# Shaping a nanobody against peach auxin-binding protein ABP19b

How does a binder grip a surface where oily side chains lie among polar and charged loops? Covering nonpolar groups is generally favorable, but each polar group taken out of water needs a new partner. That is the problem posed by this site on the cupin type-1 domain of auxin-binding protein ABP19b from Prunus persica.

Target sequence: SGLGIAGNTTNIFKAAVTPAFAAQFPGVNGLGISLARLDLGPGGVVPFHTHPGASEVLLVVQGTIIAGFVASDNTPYLKTLKKGDIIVFPQGLLHFQVNGGDTPAIAFPSFSSPSPGLQIVDFALFKNDLATELIAQTTLLDAPQIK

Starting nanobody (VHH): QVQLQESGGGLVQPGGSLRLSCAASGFTFYGSDMYWVRQAPEKGLEWVSTIMRKSARRYYKDSVKGRFTVSRDNAKNTLYLQMNSLKPEDAAQYYCAKPKDEEYGLFNTDGEAQYRGQGTQVTVSS

Predicted starting complex, target first:
């Protein structure tokens, strides 16, 4: 067990997140920290999401990652990160990562909680039993965009 | 406990069709994303298709788009994969799978991060 082995990016996002949260690494339980490994294949993305339980610092160790977050006033903060660069994602804010190059990219996010949680925008809206009409009423989306 | 059982594999000629089924039990099926992976001899597991629960959103590996259709019947706790226009490179052991981690699981299709059944063999030969 460890984060030295690359995750499998053959998936819908072309991205892999290998967690070292309290569930995988009990030694962080109660210590207010955790870590993960992010692998982005070419074309890979982590879509807009939030960590309800933590702030995050992302360190890029290989390749190029375009990352950003949207502040509560809807101001976007965007950064192109190369090896050695970092970015902070404040707790609860929507953010994303995209592979900015043609080669695999690798990063290591650290979290201010042993269990940061994850809420992906598309899943929060569409990966549940909410009725299409209720989603249409509570967003600016039309029924065809929701279905 | 999670149980997944695949069926419907067999021998088919190139261009032929097969429909795979996966019977699921031991978890809330309608609330889980499900996916198909496959493994050819001496190769690792390869993601093929994903279907999400509510939206019926369906995702496919590029090489199977237009030929394969994933579907689910939540009343019967059954996942399906319709495979049309089969090619020799589609020959593999096919597994239905669900992620162990409901939050991060679609980012990881490695065998250690998923529940899988025993698989069903698909052979394509003339």
């Amino acid at each position: 067990s460890g984060l030295g082995i690359a995750g499998n990016t053959t998936n819908i996002f072309k991205a892999a997140v290998t967690p070292a949260f309290a569930a995988q690494f009990p030694g962080v339980n109660g210590l207010g920290i955790s870590l993960a490994r992010l692998d982005l294949g070419p074309g890979g993305v982590v879509p807009f999401h939030t960590h309800p339980g933590a702030s995050e610092v992302l360190l890029v160790v290989q390749g190029t990652i375009i990352a950003g977050f949207v502040a509560s006033d809807n101001t976007p903060y965007l950064k192109t990160l190369k090896k050695g660069d970092i970015i902070v994602f404040p707790q609860g804010l929507l953010h994303f990562q995209v592979n900015g190059g043609d080669t695999p990219a690798i990063a290591f996010p650290s979290f201010s909680s042993p269990s940061p949680g994850l809420q992906i925008v598309d899943f929060a809206l569409f990966k549940n039993d909410l009725a299409t009409e209720l989603i249409a009423q509570t967003t600016l989306l039309d029924a065809p965009q929701i279905k | 406990q999670v149980q997944l059982q695949e069926s419907g594999g067999g021998l088919v000629q190139p261009g032929g069709s097969l429909r795979l089924s996966c019977a699921a039990s031991g978890f809330t099926f309608y609330g889980s994303d499900m996916y198909w992976v496959r493994q050819a001899p001496e190769k690792g597991l390869e993601w093929v298709s994903t279907i999400m629960r509510k939206s019926a959103r369906r995702y496919y590996k590029d090489s199977v788009k237009g030929r394969f259709t994933v579907s689910r019947d939540n009343a019967k706790n059954t996942l399906y994969l319709q495979m049309n226009s089969l090619k020799p490179e589609d020959a593999a052991q096919y597994y239905c799978a669900k992620p162990k981690d409901e939050e991060y699981g679609l980012f990881n299709t490695d065998g250690e991060a998923q529940y899988r059944g025993q698989g069903t063999q698909v052979t394509v030969s003339s």

All structures and outcomes here are a model's predictions, plausible but not checked by experiment. Numbering is sequential along each chain, with no antibody scheme, and CDR1, CDR2 and CDR3 are the binder's variable loops. Each mutant is built on the current lead, the best design so far. At first that is the starting nanobody, which the model cannot place reliably on the target.

## K54W+S55F

Binder K54 and S55, both in CDR2, have no dependable contacts yet. What happens when both become large aromatics?

Result: The mutant ranks just as poorly as the start, which remains the current lead. Its placement is still uncertain despite the added nonpolar surface.

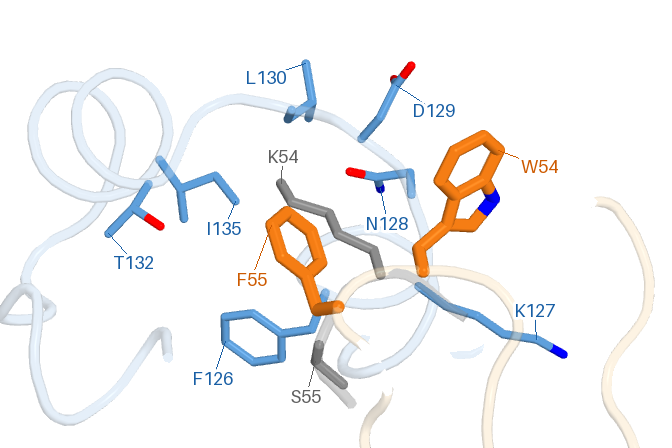
K54W+S55F near target F126 through L130, with old side chains gray, new ones orange and target residues blue. Here and below, any dashes link polar atoms that lie close in one sampled model; the discussion ignores those that don't recur across predictions.

## R53E+R57Q

The CDR2 arginines R53 and R57 likewise lack known partners. What if one turns acidic and the other neutral?

Result: The ranking stays equally low, and neither change is kept. Making the loop less positive in this way does not settle the binder on the target.

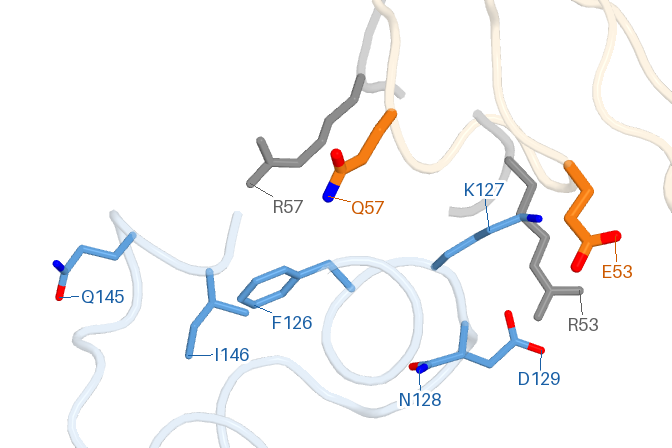
R53E+R57Q with target F126, K127, N128 and Q145.

## K54G+T109I

Neither K54 in CDR2 nor T109 in CDR3 has an established contact. What follows from removing the first side chain and making the second nonpolar?

Result: The pair is predicted to improve binding and becomes the current lead. The binder now has a defined position, with G54 grazing target N128 and D129, and I109 resting against target N8. Glycine may let CDR2 approach closely while isoleucine adds packing, but their contributions cannot be separated.

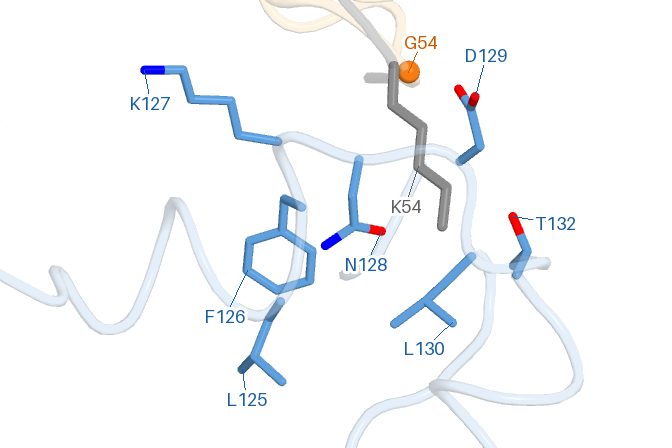
K54G with target K127, N128 and D129.

## A56K+Y104W

In CDR2, A56 makes no lasting contact. In CDR3, Y104 lies against target V17, F21, G117 and L118 and hydrogen-bonds to the G117 backbone. How do lysine and tryptophan fare in their places?

Result: The mutant ranks about level with the current lead and is set aside. K56 reaches target F126 and I135 and bonds to the backbones of N128 and L130. W104 trades target G117 for H51, while binder framework residues L45 and W47 lose backbone bonds to target N8 and T10. Gains and losses may cancel.

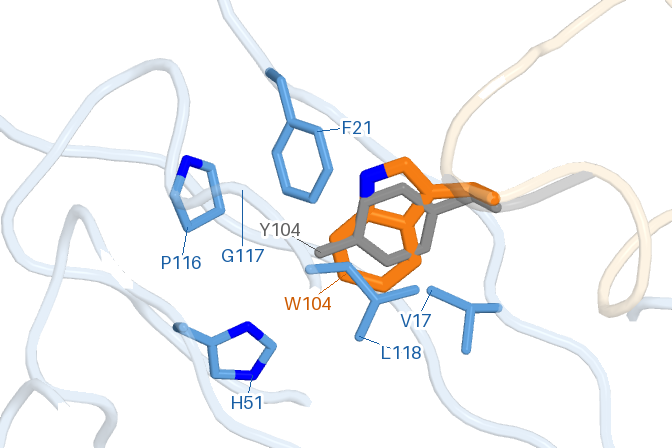
Y104W with target V17, F21, H51 and L118.

## D33W+R53Q

D33 in CDR1 forms a salt bridge with target K127, while binder R53 touches that lysine and bonds to its backbone. What if both binder residues lose their charge?

Result: Predicted binding hardly moves, and the current lead stays. W33 leans on K127 without the salt bridge, and Q53 keeps the backbone bond while also meeting target N128. New contacts from binder R57 to target I146 and K147 may offset the lost charge pair.

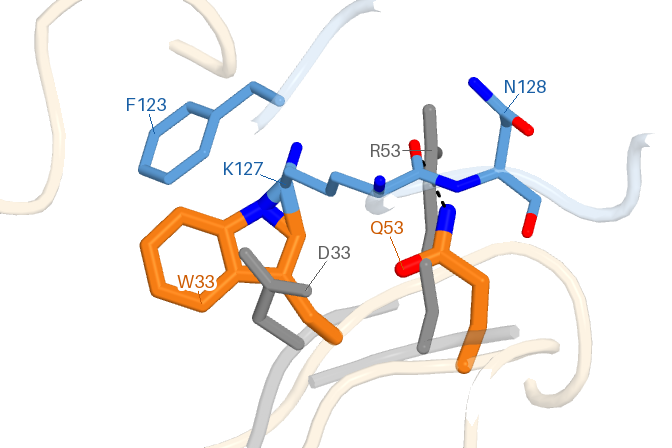
D33W+R53Q with target F123, K127 and N128.

## Y30S+R53S

Y30 in CDR1 has no regular partner, whereas binder R53 engages target K127. What does serine do at both positions?

Result: The score is much the same, so the pair is dropped. S53 preserves the bond to the K127 backbone, suggesting that a short polar group can do that job. Binder S55 gains contact with target F126, while binder D110 lets go of target N8.

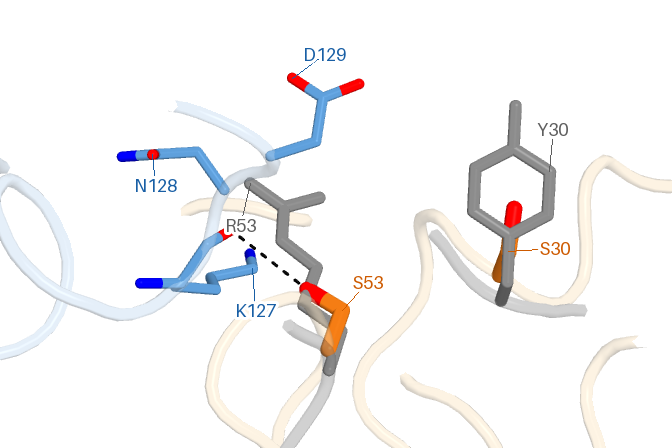
Y30S+R53S with target K127, N128 and D129.

## R53I+F107M

F107 in CDR3 nestles among target F13, A15, A16, V17, V46 and I120, and its backbone pairs with that of V17. What if it becomes methionine while binder R53, beside target K127, becomes isoleucine?

Result: This mutant ranks slightly worse and is not kept. I53 touches K127 without the hydrogen bond. M107 retains only F13 of its former neighbors and adds a backbone bond to target N11. A flexible chain probably fills this nonpolar patch less well than a ring, though either change could be responsible.

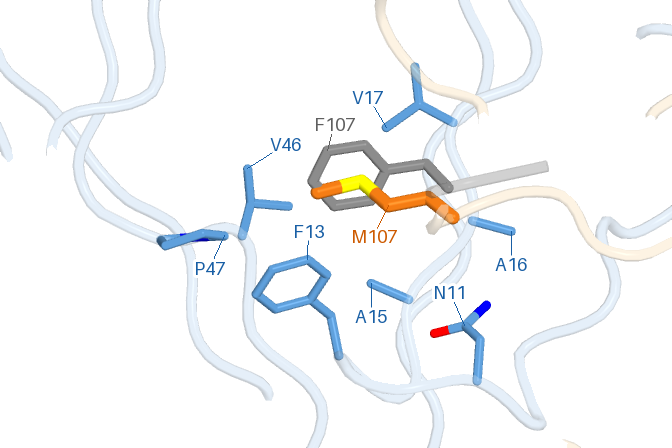
F107M with target N11, F13, V17 and V46.

## Y104W

Binder Y104 covers target V17, F21 and L118 and bonds to G117. What does tryptophan do here on its own?

Result: The two designs are roughly tied, and tyrosine stays. W104 keeps those neighbors and adds target H51, but loses the bond to G117. Binder R53 and D110 also lose hydrogen bonds. The wider ring seems to exchange polar bonding for packing at little net gain.

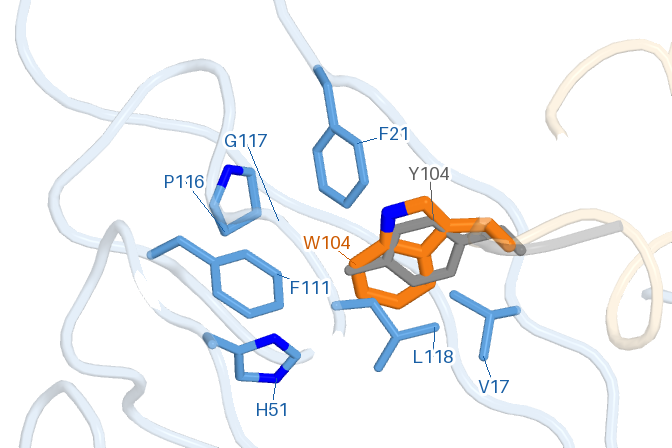
Y104W with target V17, F21, H51 and G117.

## G31S+R53S

G31 in CDR1 has no persistent contact, and binder R53 holds target K127. How does the design respond to serine at each?

Result: There is no appreciable shift in rank, and neither change is retained. S31 finds no partner, and S53 only brushes target F126 and K127. Binder E102 gains a salt bridge to K127, which may compensate.

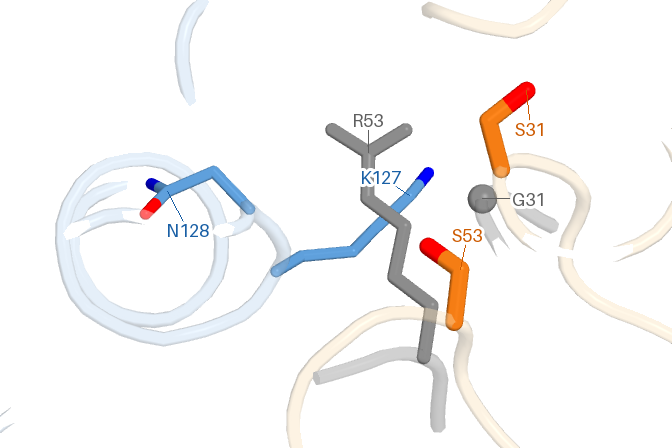
G31S+R53S with target K127 and N128.

## R57T+L106P+N108Q

Binder R57 rests on target F126 and bonds to the Q145 backbone. In CDR3, L106 meets target F123 and N108 skims target V17. What do threonine, proline and glutamine bring?

Result: The mutant is superior by the score and becomes the current lead. T57 bonds to the F126 backbone, P106 touches target F13 as well as F123, and Q108 stays at the margin. Binder Y59 also settles against F123, while R53 releases target K127. Proline may stiffen CDR3 in a shape that suits the aromatic patch, but no single change can claim the gain.

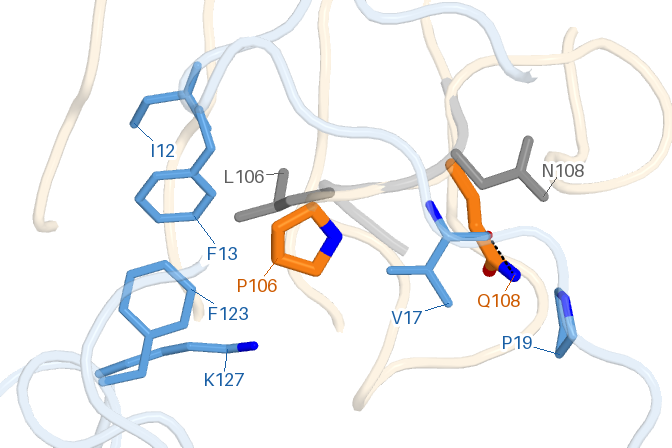
L106P+N108Q with target F13, V17, P19 and F123.

## Y104M+I109L

Binder Y104 now bonds to target H51 as well as G117, while covering V17, F21 and L118. Binder I109 sits against target N8. How do methionine and leucine compare?

Result: The changes are predicted to impair binding severely and are discarded. The model can no longer place the binder with confidence. Since tryptophan is tolerated at 104, loss of the aromatic ring is a plausible cause, although the altered branching at 109 may matter too.

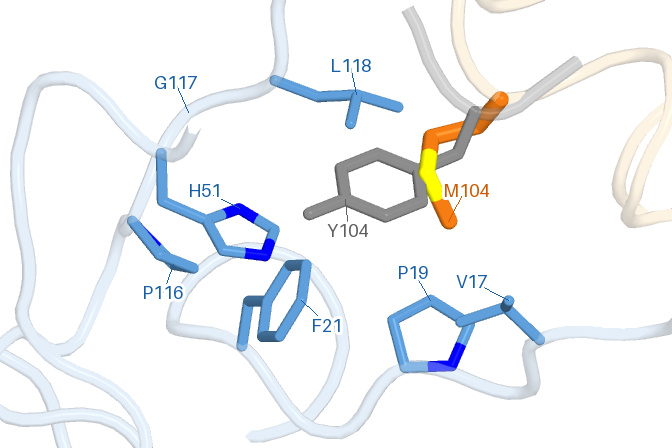
Y104M with target V17, F21, H51 and L118.

## G54F+S55L

Binder G54 and S55 make only glancing contact with the target loop around N128 and D129. What happens with bulky nonpolar side chains here?

Result: The mutant ranks far worse, leaving the current lead in place. Its position on the target becomes uncertain. There may be too little room beside this polar loop, or CDR2 may need a backbone shape that favors glycine.

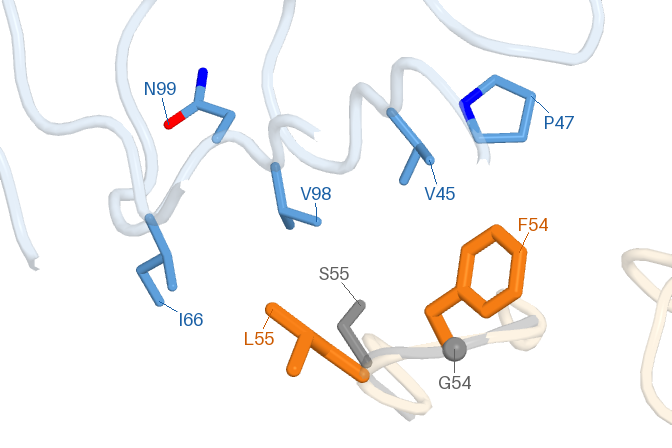
G54F+S55L, with the earlier binder overlaid on the mutant's pose, near target V45, P47, I66 and V98.

## E103Y+Y104W

E103 in CDR3 lightly touches target G117 and L118, next to binder Y104 and its bonds to target H51 and G117. What if they become tyrosine and tryptophan?

Result: By the score this pair is inferior, and it is dropped. Y103 lies on L118, and W104 covers target V17, F21, H51 and L118 without the hydrogen bonds. Binder F107 loses L118, and Y59 loses target F123. The enlarged pair may unsettle neighboring contacts.

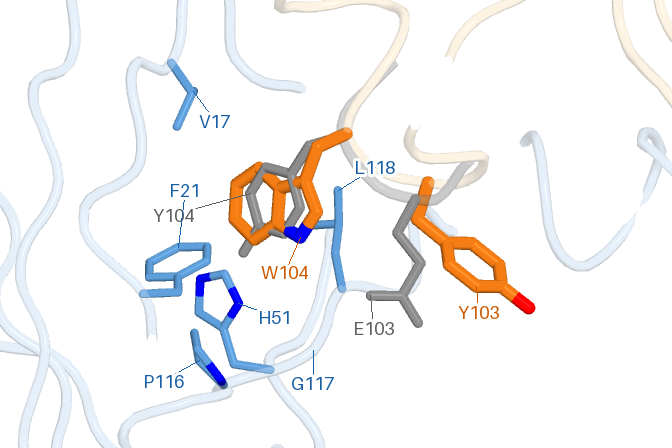
E103Y+Y104W with target F21, H51, G117 and L118.

## M52S+A56K

In CDR2, M52 touches target F123 and K127, while A56 has no stable partner. What comes of shortening the first and lengthening the second?

Result: This mutant ranks better, and both changes carry forward. S52 still meets K127, while K56 lies along target N128 and bonds to the L130 backbone. Lysine's long reach and amino group suit exposed backbone carbonyls. However, A56K gives no net gain in its earlier pairing, so S52 or the surrounding changes may matter.

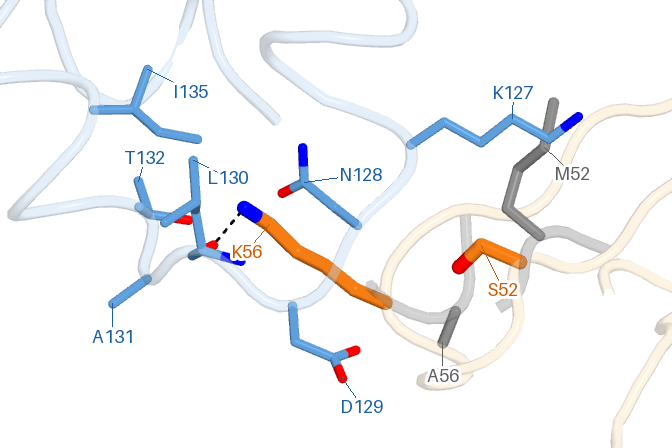
M52S+A56K with target K127, N128 and L130.

## Y104W+A113Y

Binder Y104 still bonds to target H51 and G117, and A113 in CDR3 makes no consistent contact. What is the effect of enlarging both?

Result: Binding is predicted to improve, making this the current lead. W104 spreads over target V17, F21, H51, G117 and L118 without the hydrogen bonds, and Y113 rests on target P19. Aromatic rings often stack well on proline. Y104W alone is neutral in an earlier design, which points toward Y113 or the combination.

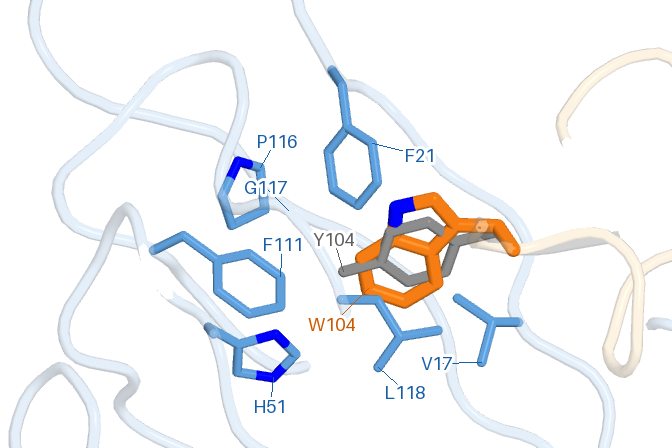
Y104W with target V17, F21, H51, G117 and L118.

## Y30S

Binder Y30 remains without a regular target partner. Does replacing it with serine matter?

Result: The mutant ranks slightly better and is adopted. S30 has no lasting target contact either, so the contacts do not explain this small gain.

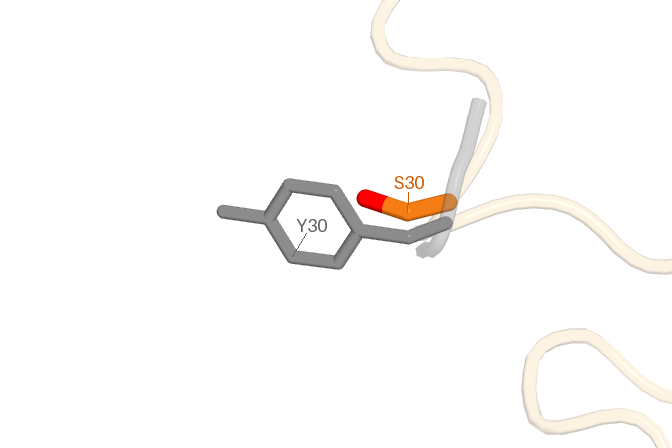
Y30S, with no target residue near enough to draw.

## S55G+Q114L

Neither S55 in CDR2 nor Q114 in CDR3 now touches the target consistently. What do glycine and leucine do there?

Result: The score finds this mutant superior, and it becomes the current lead. Neither new residue engages the target. An effect on loop shape is possible, but the contacts offer no explanation.

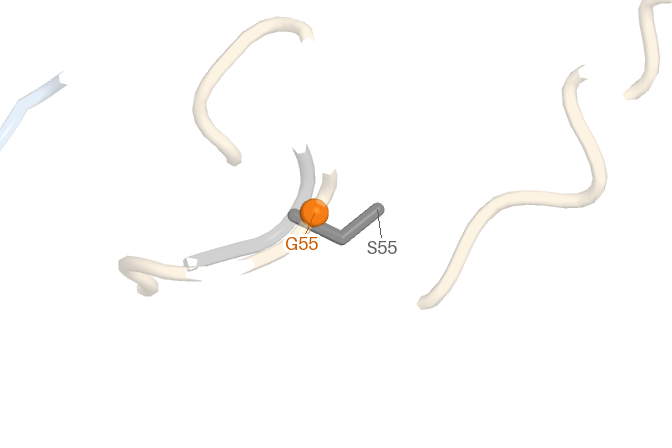
S55G, with no target residue within drawing range.

## R53S+W104Y

Binder R53 now lacks a steady partner, while W104 covers target V17, F21, H51, G117 and L118. What if the first becomes serine and the second returns to tyrosine?

Result: The mutant ranks worse and is not kept. Y104 regains its bonds to H51 and G117, and binder K56 adds contacts. However, binder D33 loses its packing against target K127, G54 its bond to target D129, and I109 its contact with target N11. Those losses may outweigh the gains, though neither change is isolated here.

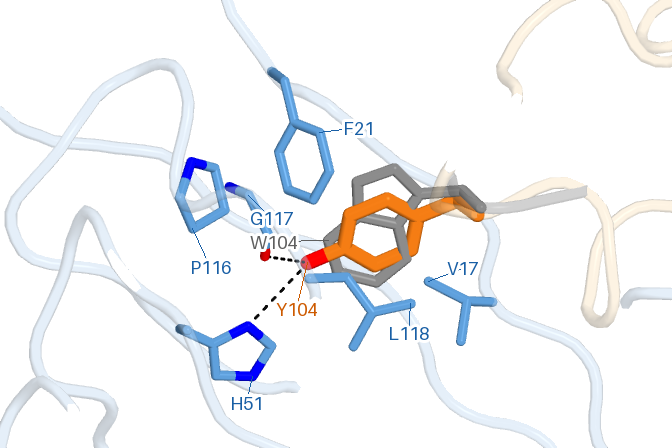
W104Y with target V17, F21, H51 and G117.

## What this target wants from a binder

The best design is the one produced by S55G+Q114L. It ranks far better than the start, has a confidently predicted interface, and carries Y30S+M52S+K54G+S55G+A56K+R57T+Y104W+L106P+N108Q+T109I+A113Y+Q114L.

Final sequence: QVQLQESGGGLVQPGGSLRLSCAASGFTFSGSDMYWVRQAPEKGLEWVSTISRGGKTRYYKDSVKGRFTVSRDNAKNTLYLQMNSLKPEDAAQYYCAKPKDEEWGPFQIDGEYLYRGQGTQVTVSS

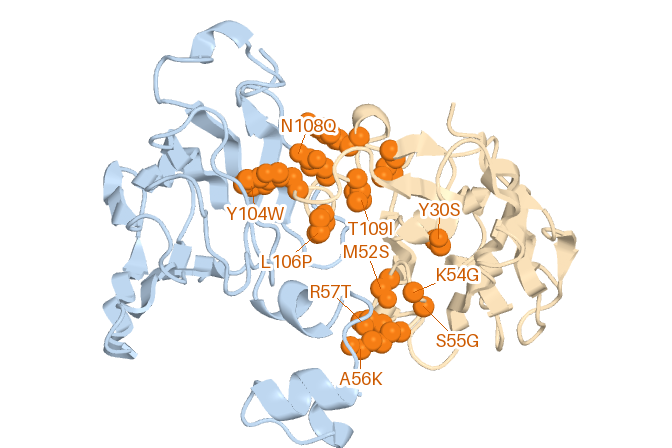
The whole final complex, with the target pale blue, the binder pale orange and side chains that differ from the start as orange spheres.

The predictions favor a ring-rich CDR3 over the target's nonpolar surface. Binder F107 sits among target F13, V17, V46, L118 and I120 and pairs with the V17 backbone, while P106 meets target F13 and F123. Binder position 104 suits an aromatic, with tryptophan in the best combination.

Around this core, the predictions favor polar contacts, many of them to backbone. In CDR2, that means glycine at 54 beside target D129, a small serine at 52, and hydrogen-bonding K56 and T57 for target L130 and F126. Binder D33 pairs with target K127, though that salt bridge appears replaceable. Binder I109 and D110, with framework L45 and W47, hold the target loop from N8 to I12.

The changes to avoid, each seen only in combination, are bulky nonpolar residues at binder 54 and 55, methionine in place of the rings at 104 or, more mildly, 107, and tyrosine at 103 beside W104.